A phenylalanine juts from a helix at the centre of this site, with isoleucines and a methionine nearby and a rim of lysines and acidic residues around them. The target is a response regulatory domain-containing protein from Flavobacterium, and the binder is a nanobody.

Target: MEVLNKMKKGLVYDNQKYFSRFLKYEFEQEFDFNVCRNFDYFDQKLNDYSVIIFVIYSEDEIFDFISVYKKGIPVIVCSFNKIILEKLKKMEDISVLDTSSLRSELIIELRNFFNFSIPQYVQK

Starting nanobody: EVQLVESGGGQVETGGSLRLSCQASGSILDLLAVAWFRQRPGKEREFVATIIIKYDITTYGSSVKGRFTISRDNAKSTVYLQMNSLKPEDTAVYYCYARLGLSPSWGQGTQVTVSS

Predicted starting complex, target first:
């Protein structure tokens, strides 16, 4: 058995780059993140990802999220917008993250989410 | 697969109101979401409003928020778009969209024309 595991693949929807840059930097040892900036109906490769991270800035982007939401792949929705977070907290099968938190708190919350939700996730 | 039939389009003056209906062929409780899109002349189809059925979560495009309201009637298997304070720029073909699981379905569209 190989001692080193292959990096997990993550999909990030982020129209504005800022949070996806933070994700790539902080978790570069753990994930190969593919960042999408515009919604197209996504191709058949969704099953290749261990996690989907949606960064949502406005209410119309909730439709984009719903259009790609797929059971069986862990999903976390990230937003600075409290109205969006409160709406999405009603959904049972997703995690939400308030990106207005301190950087250190964001890292802890994301690692907790990965550890809980992704089989064989190893913090590095 | 779900069949969707829009109705309620027509001509109305600026400041007027219309209510669009989207009737689904089965129970809307089986759908993840129902949405309205529109296509203005010479433009790409654009998002108007959606309702996430299980949780009754509604969202609106920025150009219609405060003027349009999406709602539903489960007994009639119907989703509505109440359009108030209509403007000429709301002139478009309005389409209903739904998903049954991962299978998307579009209606045929209904024309809304807002005159000056």
């Amino acid at each position: 058995m190989e001692v080193l595991n292959k990096m997990k693949k993550g999909l990030v929807y982020d129209n504005q780059k800022y949070f996806s840059r933070f994700l790539k930097y902080e978790f570069e040892q753990e994930f190969d993140f593919n960042v999408c900036r515009n919604f197209d109906y996504f191709d058949q490769k969704l099953n290749d990802y261990s996690v989907i991270i949606f960064v949502i800035y406005s209410e119309d982007e909730i439709f984009d999220f719903i259009s790609v939401y797929k059971k069986g792949i862990p999903v976390i929705v990230c937003s600075f917008n409290k109205i969006i977070l409160e709406k999405l907290k009603k959904m049972e099968d997703i995690s939400v993250l308030d990106t207005s938190s301190l950087r250190s708190e964001l890292i802890i919350e994301l690692r907790n989410f990965f550890n809980f939700s992704i089989p064989q996730y190893v913090q590095k | 697969e779900v069949q969707l039939v829009e109705s309620g389009g027509g001509q109305v003056e600026t400041g007027g109101s219309l209510r669009l209906s989207c009737q689904a062929s089965g129970s809307i409780l089986d759908l993840l979401a129902v949405a309205w899109f529109r296509q203005r002349p010479g433009k790409e189809r654009e998002f108007v409003a959606t309702i996430i059925i299980k949780y009754d979560i509604t969202t609106y495009g920025s150009s219609v928020k405060g003027r349009f309201t999406i709602s539903r009637d489960n007994a009639k298997s119907t989703v509505y778009l109440q359009m108030n304070s209509l403007k000429p720029e709301d002139t478009a073909v309005y389409y209903c969209y739904a998903r049954l699981g991962l299978s998307p379905s579009w209606g045929q569209g209904t024309q809304v024309t807002v005159s000056s």

Numbering is sequential along each chain and follows no antibody scheme. Every structure and outcome here is computed, and nothing has been measured at the bench.

In the starting model, the nanobody surrounds target Phe63 with Ala35, Phe37, Phe47, Thr50 and Tyr97, while CDR2 reaches across to the target stretch from Lys87 to Glu92. Swapped residues always belong to the nanobody, and the partners they touch belong to the target.

The first candidate is Ile52→Pro + Thr58→Met + Leu102→Phe. Ile52 rests on target Ile66, the Thr58 backbone hydrogen-bonds to Lys87, and Leu102 grazes Lys70. In silico, affinity falls far below that of the starting design. No reliable pose emerges. Proline may distort CDR2, but the three swaps cannot be separated.

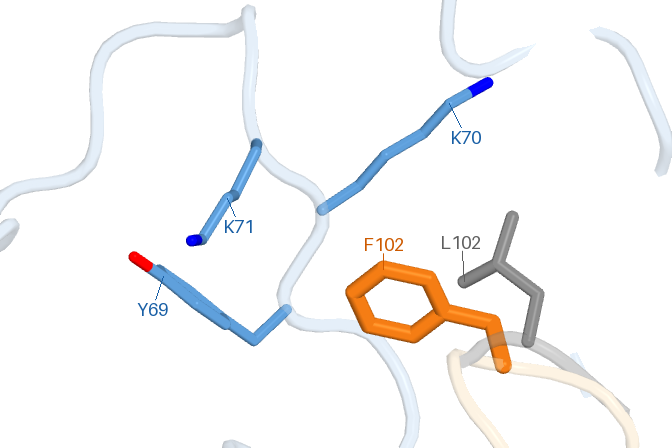
Leu102→Phe is overlaid on the earlier pose near target Tyr69, Lys70 and Lys71, with the old side chain gray, the new one orange and target residues blue. Throughout, dashed lines are the polar contacts of just the one model drawn; some don't hold up in repeat predictions, and the text doesn't count them.

Tyr55→Arg + Thr58→Asn changes position 58 along with a ring that lies on target Lys90 and Met91 and hydrogen-bonds to the Glu92 backbone. Against the running best, it loses heavily on predicted affinity. The binding mode is uncertain, though arginine may be a poor cover for the methionine.

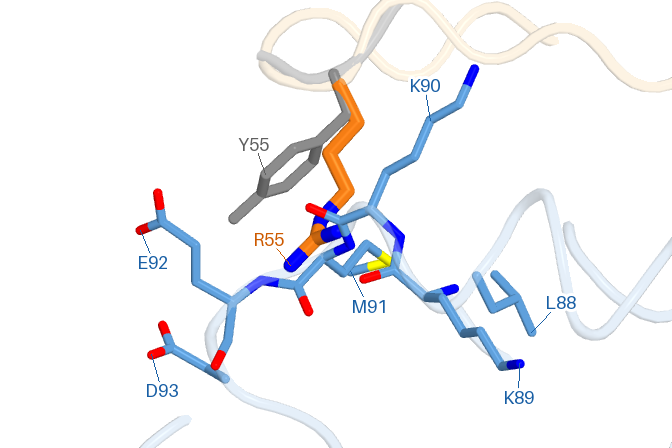
Tyr55→Arg is overlaid on the earlier pose beside target Lys90, Met91 and Glu92.

Ile52→Phe + Tyr55→His alters the contacts with target Ile66 and the Met91 region together. Once it is made, the modelled interaction is badly undermined. With no trustworthy pose, crowding by the phenylalanine is only a guess.

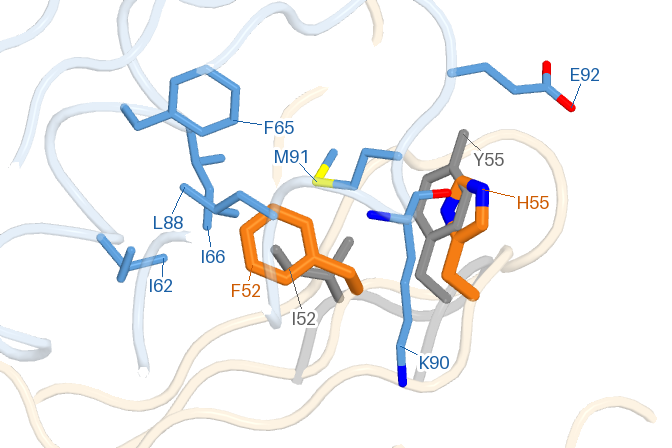
Ile52→Phe + Tyr55→His is shown with target Ile66, Lys90, Met91 and Glu92.

Thr50→Ser + Tyr97→Asn shrinks two side chains that press on target Phe63. Computed affinity improves, and this becomes the running best. Ser50 still meets the ring, Asn97 only brushes it, and nanobody Arg99 now settles against it. Perhaps the roomier pocket seats Phe63 better, although neither swap is tested alone. The gain comes even though nanobody Leu32 leaves Ile66 and nanobody Lys65 approaches the like-charged Lys87.

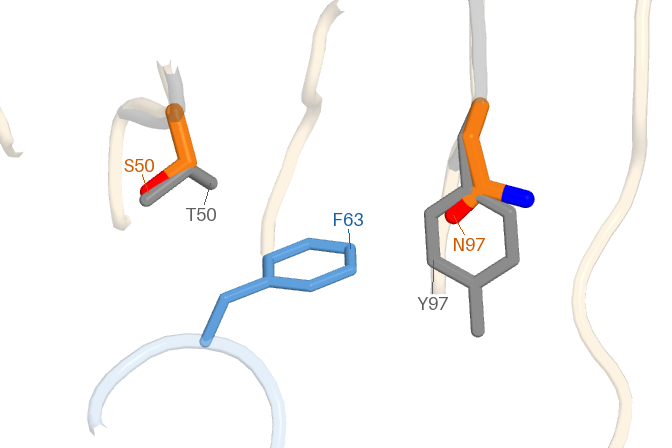
Thr50→Ser + Tyr97→Asn is shown around target Phe63, with the old binder overlaid on the new pose.

Arg99→Phe + Leu102→Tyr replaces that arginine on Phe63 and a leucine skimming target Ser67 and Lys71. The candidate loses to the running best on predicted affinity. Phe99 lies on Ser67 and Tyr102 finds no stable partner, so the cost may be lost coverage of Phe63.

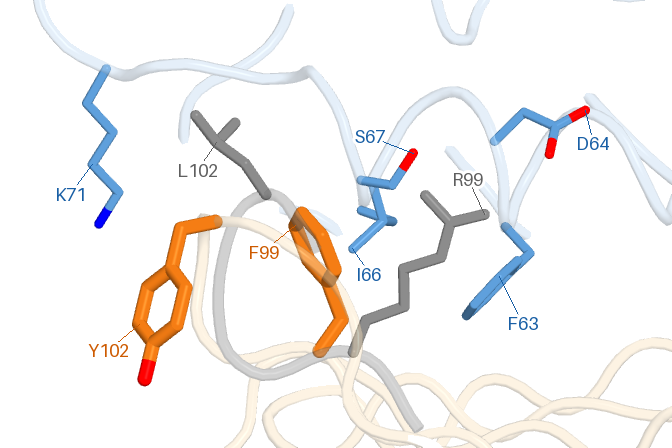
Arg99→Phe + Leu102→Tyr is shown with target Phe63, Ser67 and Lys71.

Ala33→Leu + Ser50→Ala changes two small residues that both touch target Phe63. With these swaps, the predicted interaction weakens. Leu33 reaches Phe63 and Ile66, and nanobody Leu32 regains Ile66, but Ala50 hardly meets the ring and nanobody Arg99 leaves it. The added bulk may unsettle the pocket more than the new contacts can repay.

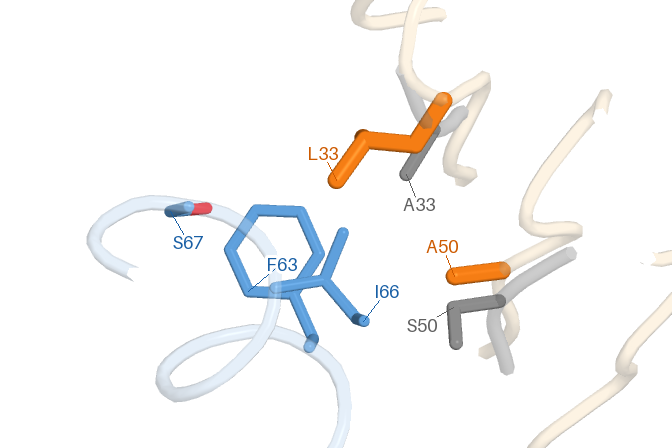
Ala33→Leu + Ser50→Ala is shown with target Phe63, Ile66 and Ser67.

In Val34→Phe + Thr58→Gln, the outgoing valine is marginal to target Phe63 and the threonine holds Lys87 through its backbone. In silico, affinity is about level with the running best, which stays in place. Both contacts persist, suggesting that neither side chain does much at the interface.

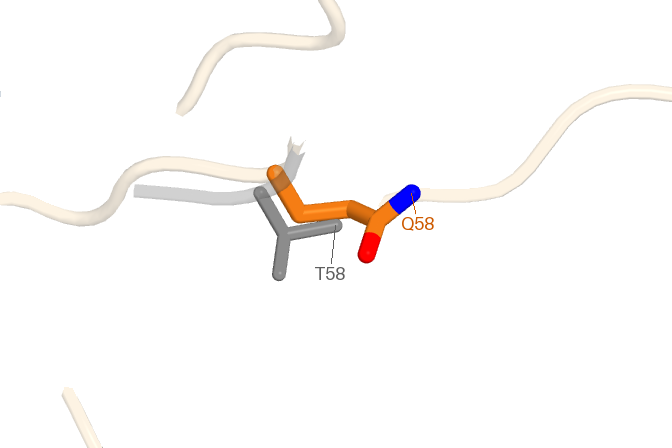
Thr58→Gln is shown with no target residue near enough to draw.

Tyr55→Arg + Thr58→Glu changes the same threonine and a tyrosine that now lies on target Met91 and hydrogen-bonds to Tyr69. Against the running best, it loses on computed affinity. Glu58 keeps the backbone bond, and Arg55 forms a salt bridge with Glu92. An exposed ion pair probably cannot make up for a ring on methionine.

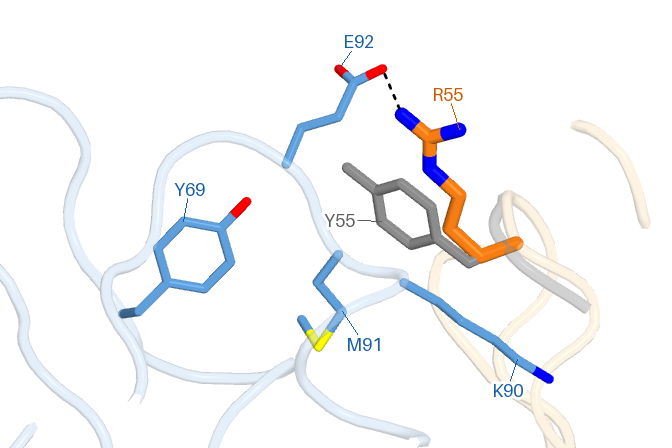
Tyr55→Arg is shown with target Tyr69, Met91 and Glu92.

Ser50→Thr + Leu102→Ser restores a methyl group beside target Phe63 and removes the leucine near Ser67 and Lys71. The modelled interaction is undermined. Thr50 still touches Phe63, but nanobody Phe47 no longer does, and Ser102 only grazes Asp43 and Ser67. The methyl may nudge the ring away from part of its pocket.

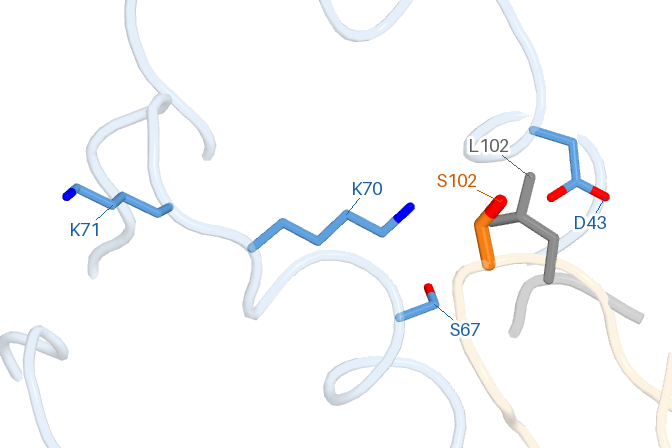
Leu102→Ser is shown with target Asp43, Ser67, Lys70 and Lys71.

Leu32→Glu + Ser50→Trp + Ile57→Gln replaces a leucine on target Lys70, the serine on Phe63, and an isoleucine spanning Lys87, Lys90 and Met91. Predicted affinity drops steeply, leaving no dependable pose. Tryptophan plausibly takes the space Phe63 needs, while the other swaps make nonpolar contacts polar.

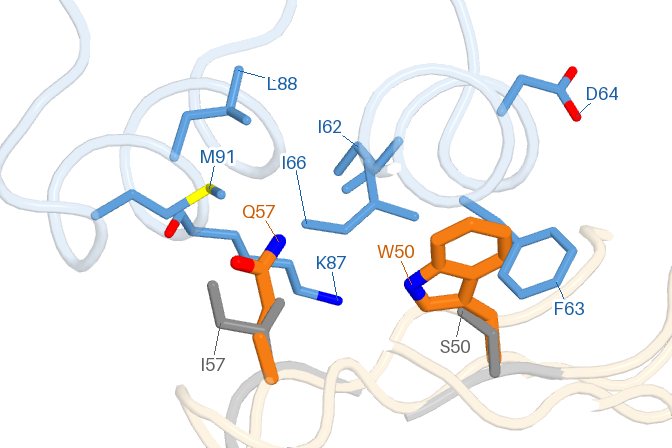
Ser50→Trp + Ile57→Gln is overlaid on the earlier pose near target Phe63, Lys87 and Met91.

Ile57→Leu + Thr59→Leu changes that same isoleucine and a threonine lying against target Glu59 and Ile62. It wins on predicted affinity and becomes the running best. Leu57 keeps Lys87 and Met91, while Leu59 adds Phe63 to the threonine's partners. Elsewhere in the nanobody, Leu32 returns to Ile66, and Lys54 and Tyr55 make a salt bridge and a hydrogen bond with Asp93. A more complete hydrophobic wall around Phe63 is a reasonable explanation, though the credit belongs to the pair.

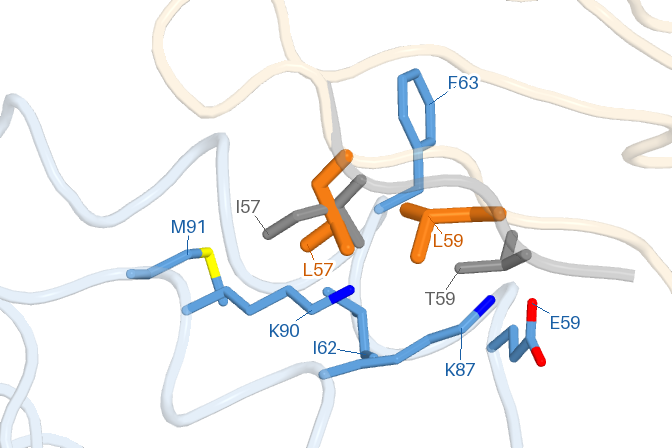
Ile57→Leu + Thr59→Leu is shown with target Glu59, Ile62, Phe63, Lys87 and Met91.

Ile52→Pro + Lys54→Arg acts on the contact with target Ile66 and the new bridge to Asp93. Once it is made, the computed interaction is much weaker. Pro52 still touches Ile66, but Arg54 sits near the positive Lys70 instead of pairing with Asp93. Repulsion and a constrained loop may outweigh the contacts gained elsewhere, including a bridge from nanobody Arg99 to Asp64.

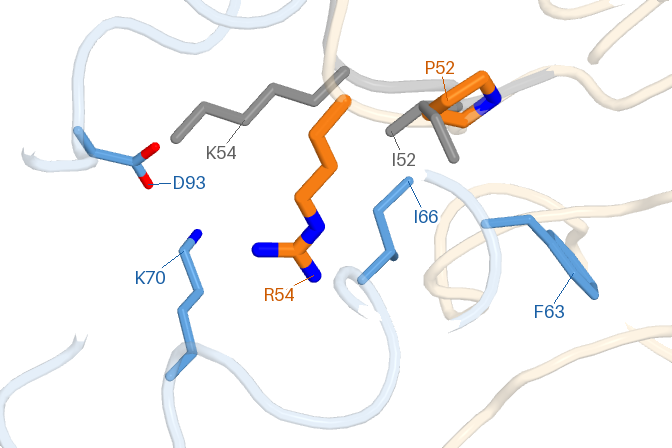
Ile52→Pro + Lys54→Arg is shown with target Ile66, Lys70 and Asp93.

Ser50→Val + Lys54→Asn changes the serine on target Phe63 and the lysine paired with Asp93. In silico, affinity declines sharply, and the nanobody cannot be placed with confidence. A branched residue in the pocket and the missing charge could both contribute.

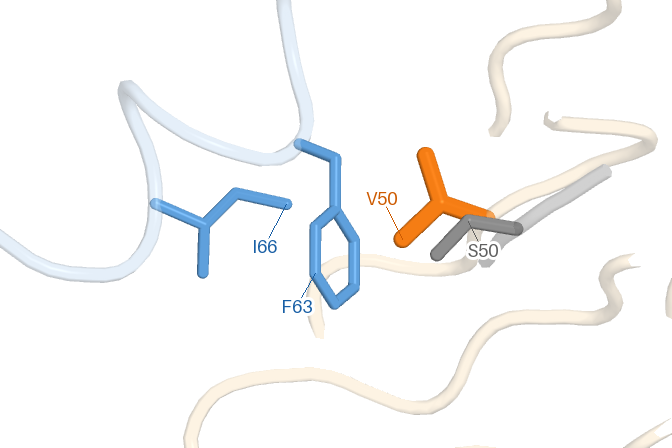
Ser50→Val is shown with target Phe63 and Ile66.

In Leu32→Glu + Leu57→Tyr + Arg99→Tyr, the first leucine touches target Ile66, the second Lys87 and Met91, and the arginine now Ser67. The candidate loses badly on modelled affinity. Glu32 shifts to Lys70, Tyr57 adds a hydrogen bond to the Lys87 backbone, and Tyr99 reaches Tyr41, Phe63 and Ser67. However, nanobody Lys54 and Tyr55 trade Asp93 for Glu92, and nanobody Tyr60 loses its backbone bond to Glu59. The larger rings may gain their contacts by displacing CDR2.

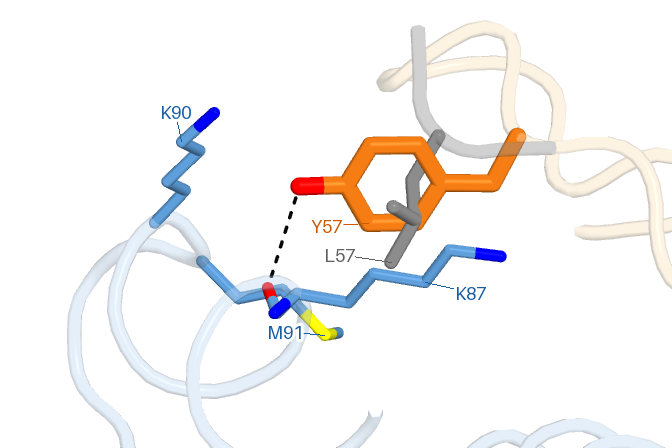
Leu57→Tyr is shown with target Lys87, Lys90 and Met91.

Ser50→Val + Leu57→Phe + Arg99→Ser changes the residues facing target Phe63, the Lys87 and Met91 pair, and Ser67. The predicted interaction is severely undermined. There is no credible pose to read, although valine at 50 and a ring at 57 each appeared in an earlier large loss.

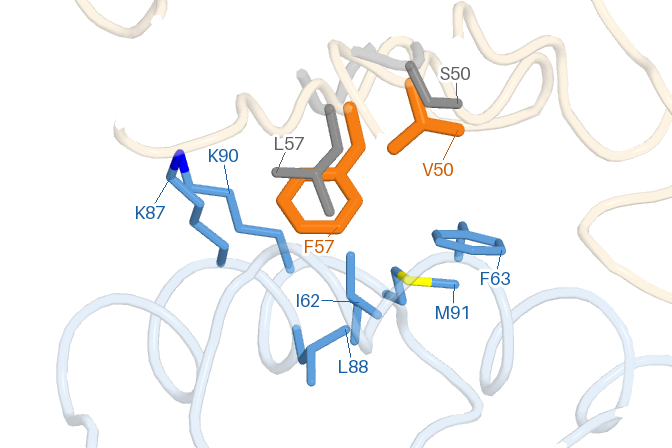
Ser50→Val + Leu57→Phe is shown with target Phe63, Lys87 and Met91.

Tyr55→Phe + Leu59→Glu + Arg99→Lys replaces the tyrosine on target Met91 and Asp93, the leucine on Glu59, Ile62 and Phe63, and the arginine on Ser67. Computed affinity falls far below the running best, and the pose is unresolved. Placing an acid beside target Glu59 is a likely cost, as is removing the hydroxyl near Asp93.

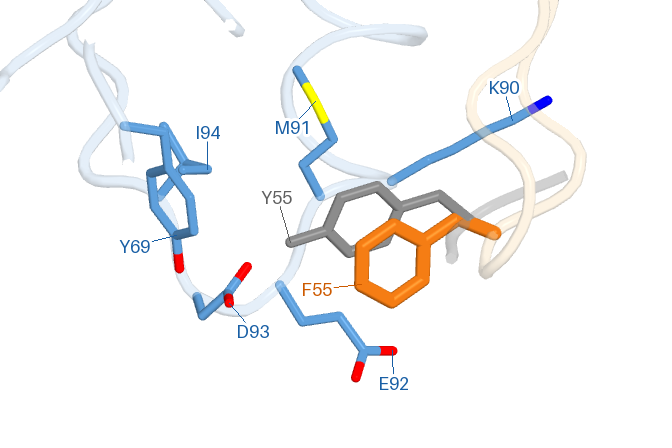
Tyr55→Phe is overlaid on the earlier pose near target Tyr69, Met91 and Asp93.

Thr58→Asp + Arg99→Ile + Leu100→Lys changes the threonine bonded to target Lys87, the arginine on Ser67, and a leucine with no lasting partner. It beats the running best on predicted affinity and is carried forward. Asp58 keeps the backbone bond, Ile99 touches both Phe63 and Ser67, and Lys100 remains unengaged. Nanobody Tyr55 also leans on Asp93. Isoleucine may help close the pocket and aspartate may suit the nearby lysine, but neither effect is isolated.

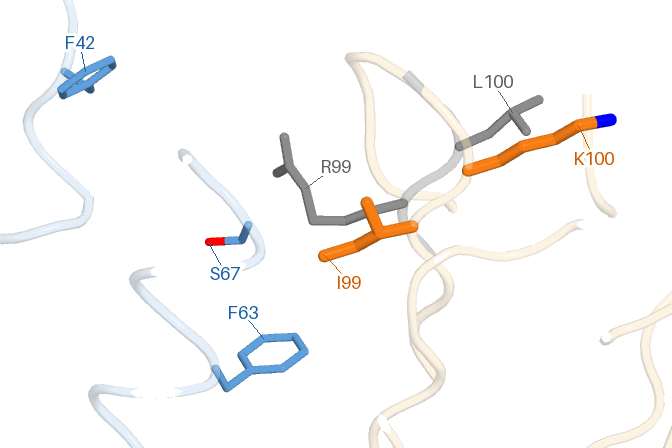
Arg99→Ile + Leu100→Lys is shown with target Phe42, Phe63 and Ser67.

Ile52→Tyr + Leu59→Pro + Leu102→Ile alters the isoleucine on target Ile66, the leucine on Glu59, Ile62 and Phe63, and a leucine now against Lys70. With these swaps, the modelled interaction is greatly weakened. No convincing pose remains, possibly because tyrosine crowds Ile66 or proline disrupts the strand.

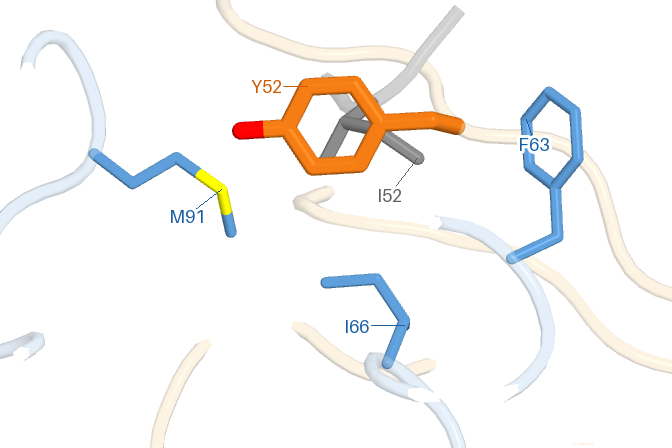
Ile52→Tyr is shown with target Phe63, Ile66 and Met91.

The best design overall carries Thr50→Ser + Ile57→Leu + Thr58→Asp + Thr59→Leu + Tyr97→Asn + Arg99→Ile + Leu100→Lys. Its interface is modelled with confidence, and its predicted affinity is far better than at the start.

Final nanobody: EVQLVESGGGQVETGGSLRLSCQASGSILDLLAVAWFRQRPGKEREFVASIIIKYDLDLYGSSVKGRFTISRDNAKSTVYLQMNSLKPEDTAVYYCNAIKGLSPSWGQGTQVTVSS

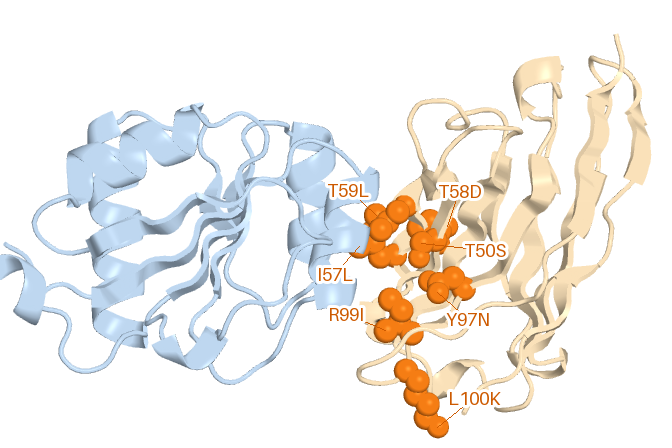
The final complex is shown with the target pale blue, the binder pale orange and the side chains that differ from the start as orange spheres.

The predictions favor, above all, a well-fitted pocket for target Phe63. On the binder, that means Ala35, Phe37 and Phe47 as the lining, compact Ser50 and Asn97 to leave room, and aliphatic Leu59 and Ile99 at the edges. Beside the pocket, they favor Leu32 and Ile52 on target Ile66, Leu57 along target Lys87, Tyr55 over target Met91, and both Lys54 and Tyr55 engaging target Asp93. Binder Tyr60 and Lys65 hold target Glu59, while position 58 bonds through its backbone and accepts glutamine or aspartate.

Because every candidate combines swaps, the warnings are inferences. The predictions disfavor alanine, branching or bulk at binder position 50, proline or aromatics at 52, aromatics at 57 or 99, an acid or proline at 59, and replacing Lys54 or Tyr55. Extra contacts appear to help only when Phe63 stays well seated and CDR2 stays in place.